The target is an 18 kDa heat shock protein from Ferrimicrobium, possibly one domain of it. The binding site combines a helical stretch near its N-terminus, rich in hydrophobic side chains, with neighbouring strands and loops.

Target sequence: MVMRVDPYREFDRMVQSLVQRDARAVMPVDAYRIDDSYVVQFDLPGIDSEGLEVTVERNVLTVRAQRDIHHEDREQMVVAERFSGSLERSIYLGSDLDPQGVMAEYVDGVLTVKIPVHEAAKPRRIAVNHQSAKTAIAS

The starting design is a 77-residue minibinder with three helices: SREEYEKEFQELAEELVELYRKIKELRREEAKKGDGLRKEILRNLNRLQSLKERLRYFYDKVSKELFEELVAELRAQ

All structures and outcomes here come from a prediction model, so real binding may differ. Each step changes the binder and is compared with the working design, the best so far. Residues belong to the binder unless marked as the target's.

## Step 1: positions 23 and 56

Computationally, the binder carrying Ile23Thr and Arg56Asn binds less well than the working design. Thr23 still meets target Leu18, and Asn56 still meets target Tyr92. Threonine offers leucine less nonpolar surface, which may contribute, and Leu48 loses target Val15. Neither change is kept.

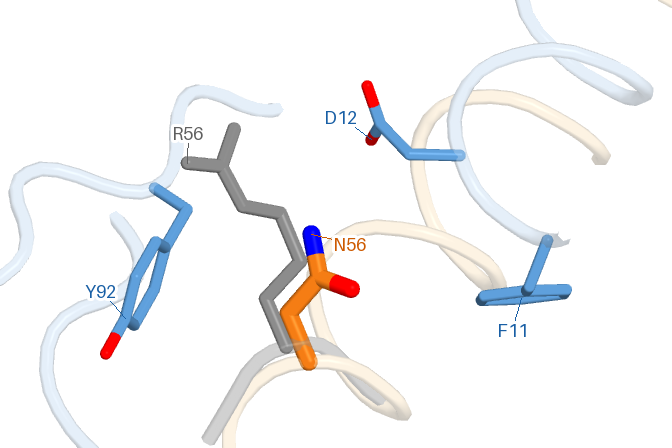
Arg56Asn near target Phe11, Asp12 and Tyr92, with the old side chain gray, the new one orange and target residues blue. Throughout, dashed lines are the polar contacts of just the one model drawn; the discussion ignores those that don't recur across predictions.

## Step 2: positions 49 and 57

Gln49Glu with Tyr57Glu makes predicted binding much weaker, leaving no reliable pose. Gln49 only grazes the target, whereas Tyr57 lies against target Arg58 and Tyr92. Losing that broad ring plausibly costs more than an acid near the arginine can repay. Both are discarded.

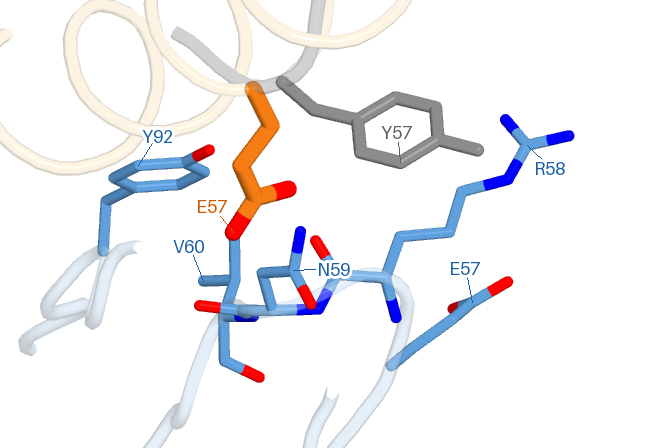
Tyr57Glu overlaid on the earlier pose, near target Arg58, Val60 and Tyr92.

## Step 3: positions 20 and 54

With Tyr20Ile and Arg54Glu, the binder is expected to bind less tightly. Ile20 keeps the contact with target Leu18, but neighbouring Ile23 loses it, suggesting that the smaller residue alters packing there. Position 54 only brushes target Val60 either way. The working design stands.

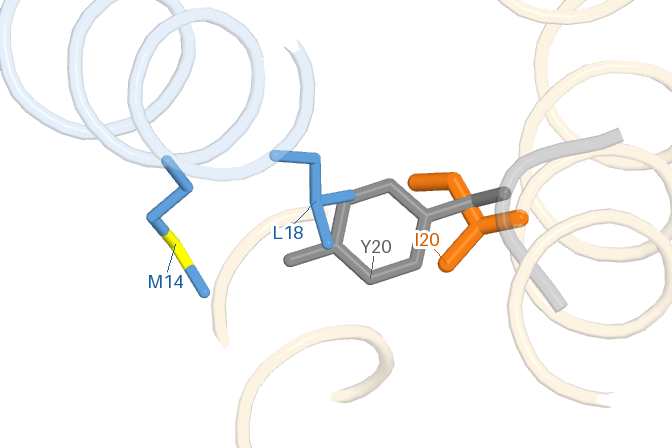
Tyr20Ile beside target Met14 and Leu18.

## Step 4: positions 45 and 52

With Leu45Val and Lys52Arg, the modelled grip is about the same. Val45 gives up target Leu18 but retains Val19 and Asp22. Arg52 preserves the salt bridge to target Asp12 and adds a hydrogen bond to target Gln16, so either positive side chain seems workable. The pair is not adopted.

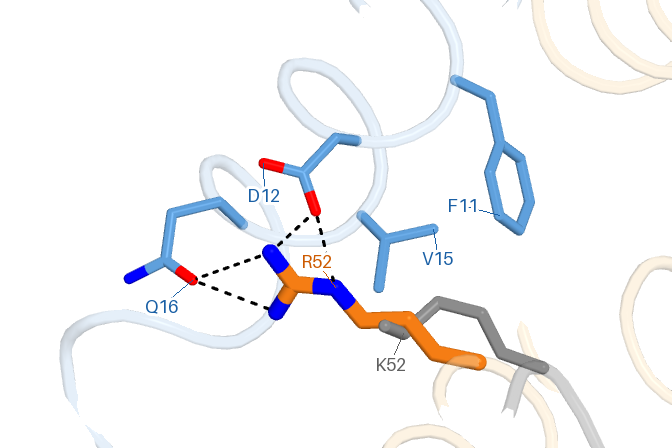
Lys52Arg among target Phe11, Asp12, Val15 and Gln16.

## Step 5: positions 39 and 43

The binder carrying Lys39Arg and Arg43Glu compares favorably in the prediction. Position 39 moves from target Phe83 to a hydrogen bond with the backbone of target Ser84. Position 43, previously scarcely involved, now rests on target Phe83 and hydrogen-bonds to the backbone of target Ser86. These bonds may anchor helix 2 where the target's loop enters a strand. Both changes join the working design.

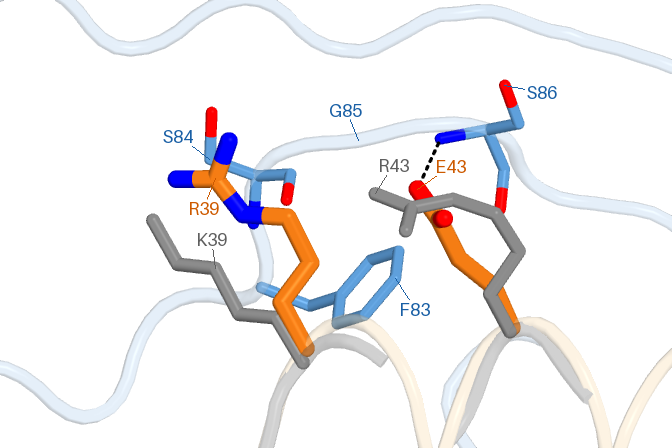
Lys39Arg and Arg43Glu along target Phe83, Ser84, Gly85 and Ser86.

## Step 6: positions 8 and 68

Glu8Arg with Glu68Asp weakens computed binding greatly. Glu8 forms a salt bridge with target Arg58, while Arg8 finds no stable partner, as might be expected between like charges. The shorter Asp68 still touches target Pro7. The charge reversal is the likelier cause, and both are dropped.

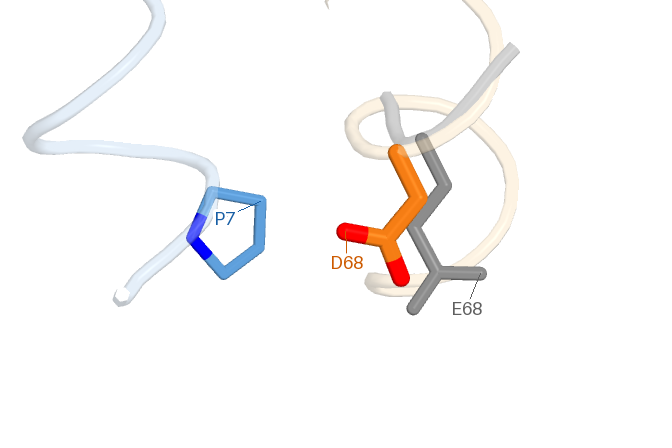
Glu68Asp beside target Pro7.

## Step 7: positions 52 and 74

With Lys52Glu and Leu74Phe, the binder is expected to bind far less tightly, and its placement becomes uncertain. Glu52 would face target Asp12 with a like charge instead of a salt bridge. Phe74 may also crowd target Phe11 and Met14, where leucine fits. Neither goes forward.

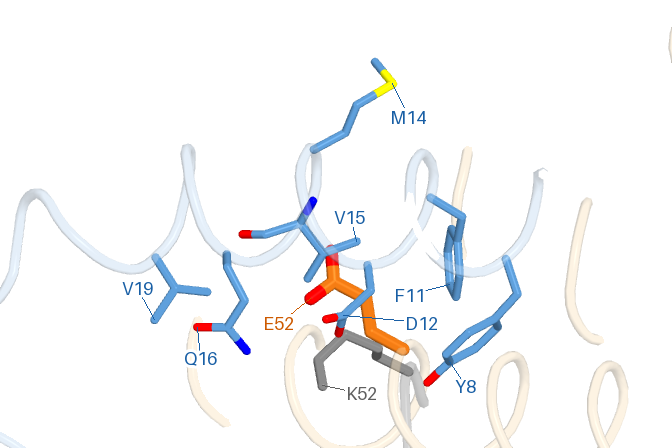
Lys52Glu overlaid on the earlier pose, near target Phe11, Asp12 and Val15.

## Step 8: positions 42 and 67

With Leu42Val and Phe67Tyr, the binder grips the target better in the model. Val42 touches target Val26 as well as Phe83. Tyr67 keeps an aromatic ring against target Tyr8 and Phe11 and also reaches Pro7. Both conservative changes extend existing packing, which may explain the gain, and both are carried forward.

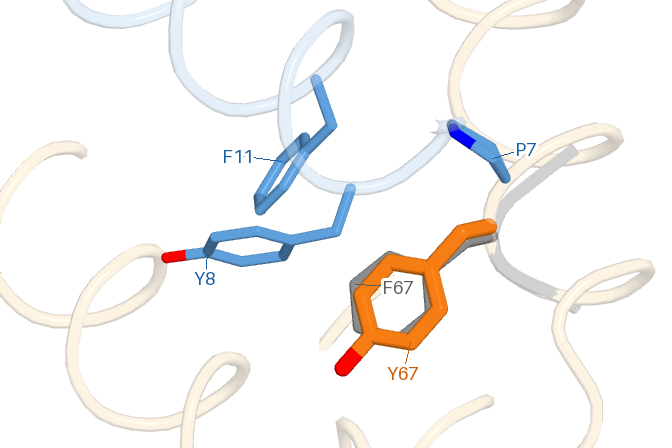
Phe67Tyr against target Pro7, Tyr8 and Phe11.

## Step 9: positions 16, 23, 55 and 57

Computationally, the binder carrying Leu16Ile, Ile23Ala, Leu55Gln and Tyr57Asn fares far worse, with no dependable pose. The original residues cover target Phe11 (Leu16 and Leu55), Leu18 (Ile23) and Arg58 (Tyr57). Shrinking or polarizing several packing residues at once probably removes too much hydrophobic contact. All are rejected.

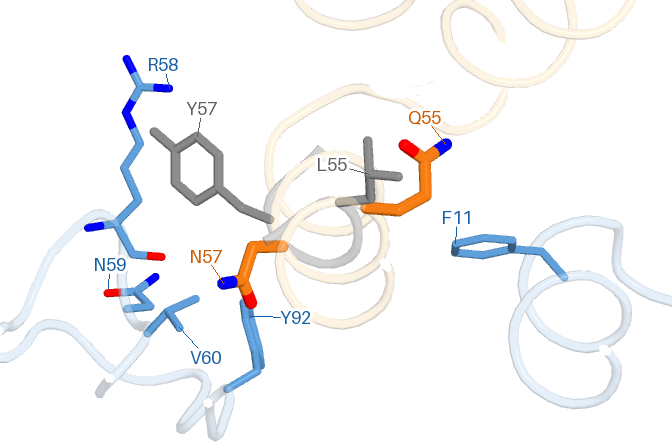
Tyr57Asn and Leu55Gln overlaid on the earlier pose, near target Phe11, Arg58 and Tyr92.

## Step 10: positions 27, 45, 68 and 70

Together, Arg27Ala, Leu45Val, Glu68Val and Leu70Gln make predicted binding much weaker, and the model cannot place the binder confidently. Arg27 and Glu68 supply salt bridges to target Asp22 and Arg4, which alanine and valine cannot form. Gln70 puts a polar group where leucine meets target Phe11. Val45, tolerated in step 4, is the least suspect. None is kept.

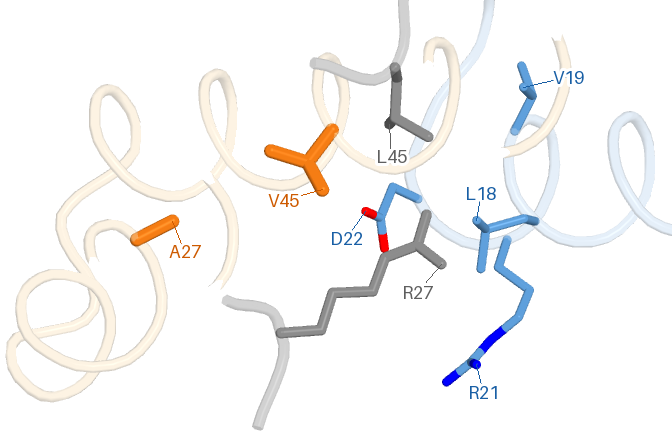
Arg27Ala and Leu45Val overlaid on the earlier pose, near target Leu18, Val19 and Asp22.

## Step 11: positions 53 and 75

With Glu53Ser and Arg75Tyr, looser binding is expected. Ser53 hydrogen-bonds to the backbone of target Ser90 rather than Tyr92, and loses target Ile91. Tyr75 still contacts target Met14 but forfeits the salt bridge to Glu10. Lost reach or lost charge could be responsible, and the working design stays.

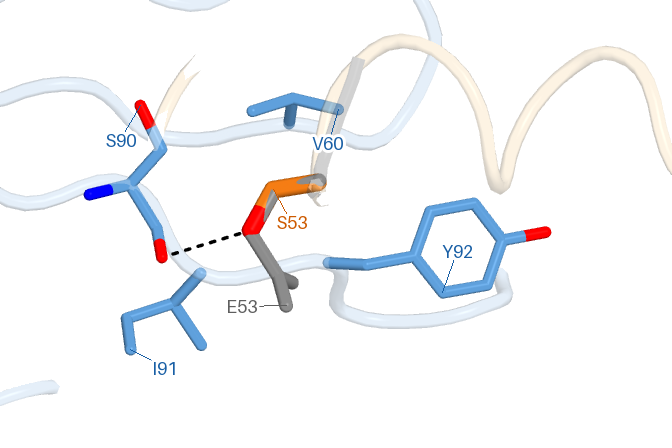
Glu53Ser beside target Ser90, Ile91 and Tyr92.

## Step 12: positions 50 and 57

With Ser50Thr and Tyr57Gln, the modelled grip is far worse and no convincing pose emerges. Ser50 hydrogen-bonds to target Glu88 and Ser90, where an extra methyl might not fit. Gln57 removes the ring from target Arg58. Every replacement of Tyr57 so far accompanies a lost pose, although always alongside other changes. Both are set aside.

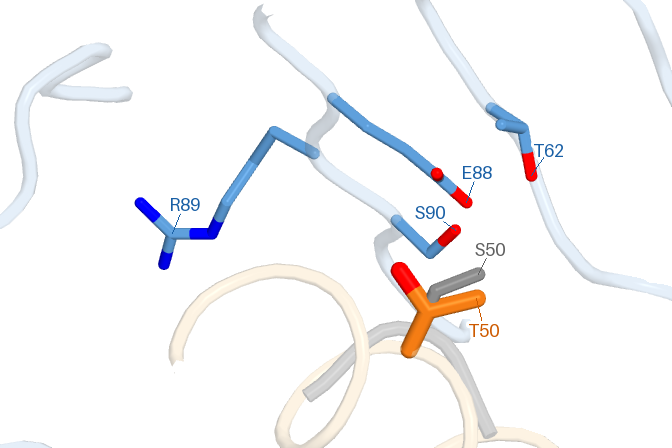
Ser50Thr overlaid on the earlier pose, near target Glu88, Arg89 and Ser90.

## Step 13: positions 16 and 56

The binder carrying Leu16Tyr and Arg56Pro compares very unfavorably in the prediction. Tyr16 adds target Val15 to its Phe11 contact, but Tyr67 loses target Phe11. Pro56 keeps target Tyr92 and loses Tyr8; lacking a backbone NH, it may also distort helix 2. Neither is retained.

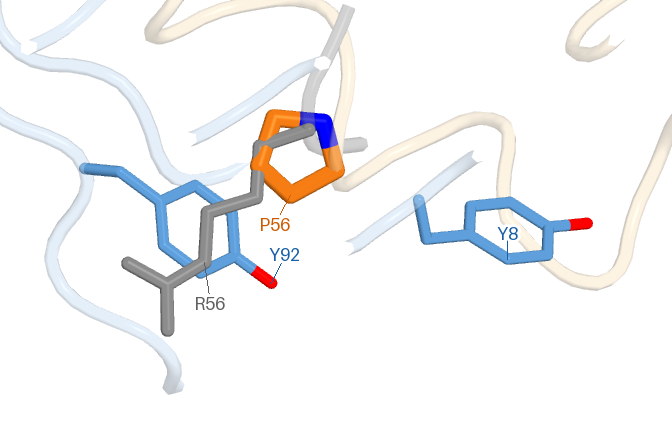
Arg56Pro beside target Tyr8 and Tyr92.

## Step 14: positions 42 and 47

Val42Leu with Arg47His leaves computed binding essentially unchanged. The restored leucine keeps target Phe83 and trades Val26 for Asp22. His47 replaces a salt bridge to target Glu88 with a hydrogen bond, while removing a positive charge near target Arg64. These effects may offset each other. The working design keeps Val42 and Arg47.

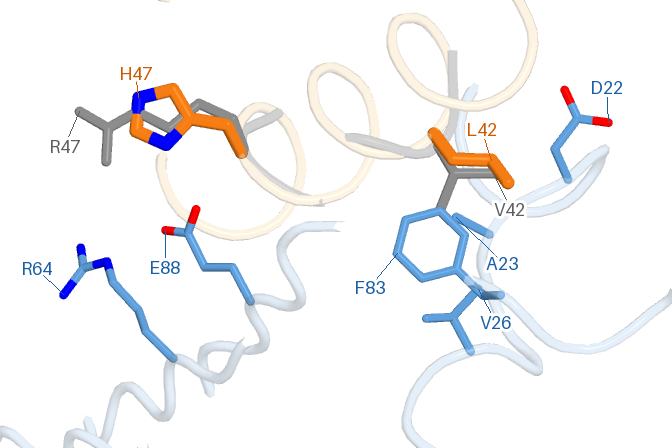
Val42Leu and Arg47His near target Asp22, Val26, Arg64, Phe83 and Glu88.

## Step 15: positions 45, 56, 58 and 75

With Leu45Ala, Arg56Ala, Phe58Tyr and Arg75Lys, the binder is expected to bind more tightly. Ala45 releases target Leu18 but holds Val19 and Asp22, while Val42 gains target Asp22 and Leu48 gains target Val19. Ala56 retains target Tyr8 and Tyr92, and Lys75 preserves the salt bridge to target Glu10. Position 58 remains peripheral. Small, helix-favoring alanines may let helix 2 settle closer, though no change is isolated. All four are adopted.

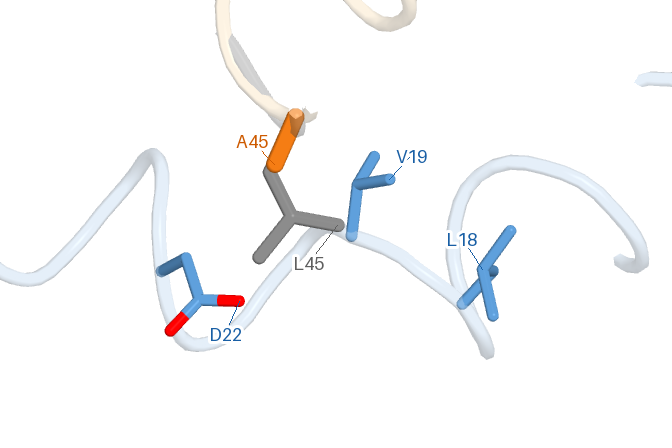
Leu45Ala facing target Leu18, Val19 and Asp22.

## Step 16: positions 49 and 74

With Gln49Leu and Leu74Ala, the predicted grip is worse. Leu49 gains packing against target Val15 and Val19 but sacrifices glutamine's hydrogen bond to the backbone of target Ser90. Ala74 keeps target Phe11 but no longer reaches Met14. Either loss could outweigh the new packing, and both changes are dropped.

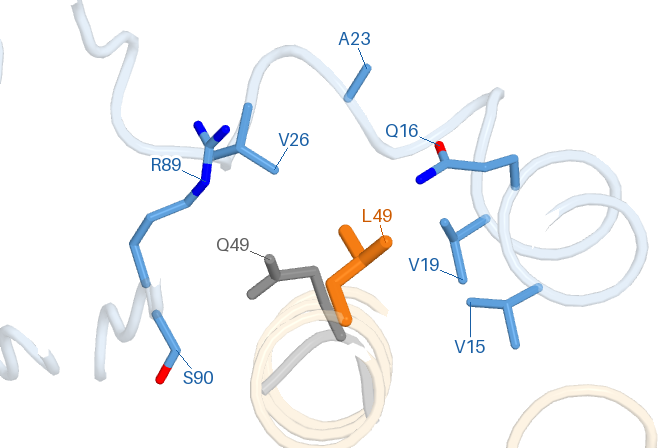
Gln49Leu near target Val15, Val19, Arg89 and Ser90.

## What this target wants

The best design overall comes from step 15 and includes the changes from steps 5 and 8. It is predicted to bind far better than the start, with a confidently modelled interface.

Final sequence: SREEYEKEFQELAEELVELYRKIKELRREEAKKGDGLRREIVENANRLQSLKERLAYYYDKVSKELYEELVAELKAQ

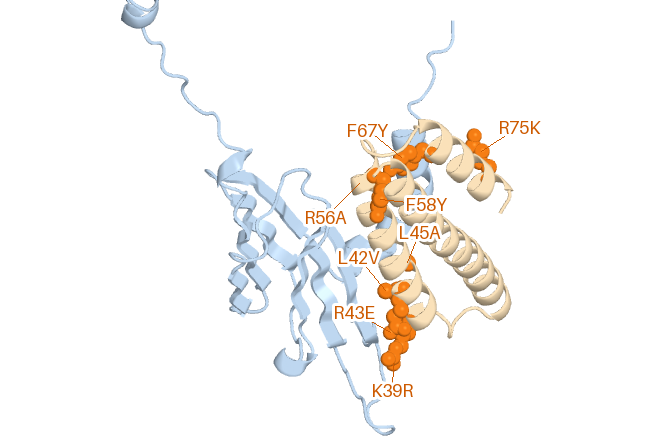
The final complex, with the target pale blue, the binder pale orange and side chains that differ from the start as orange spheres.

Since changes always come in groups, individual preferences are inferences. The predictions favor hydrophobic cover for the target's helical stretch: Leu16, Leu55, Tyr67, Leu70, Val71 and Leu74 around target Phe11, and Tyr20 and Ile23 against target Leu18. They also favor the aromatic Tyr57 against target Arg58 and Tyr92.

Around this packing, they favor complementary charges: acids at 8 and 68 for target Arg58 and Arg4, and bases at 27, 52 and 75 for target Asp22, Asp12 and Glu10. Along the target's strands, they favor hydrogen bonds from Glu43, Gln49, Ser50 and Glu53, with Arg39 at the adjoining loop. Alanine suffices at 45 and 56, and valine or leucine suits 42.

The predictions argue against reversing or removing those paired charges, replacing Tyr57 with a nonaromatic polar residue, thinning the cover of target Phe11, Met14 and Leu18, and putting proline into helix 2.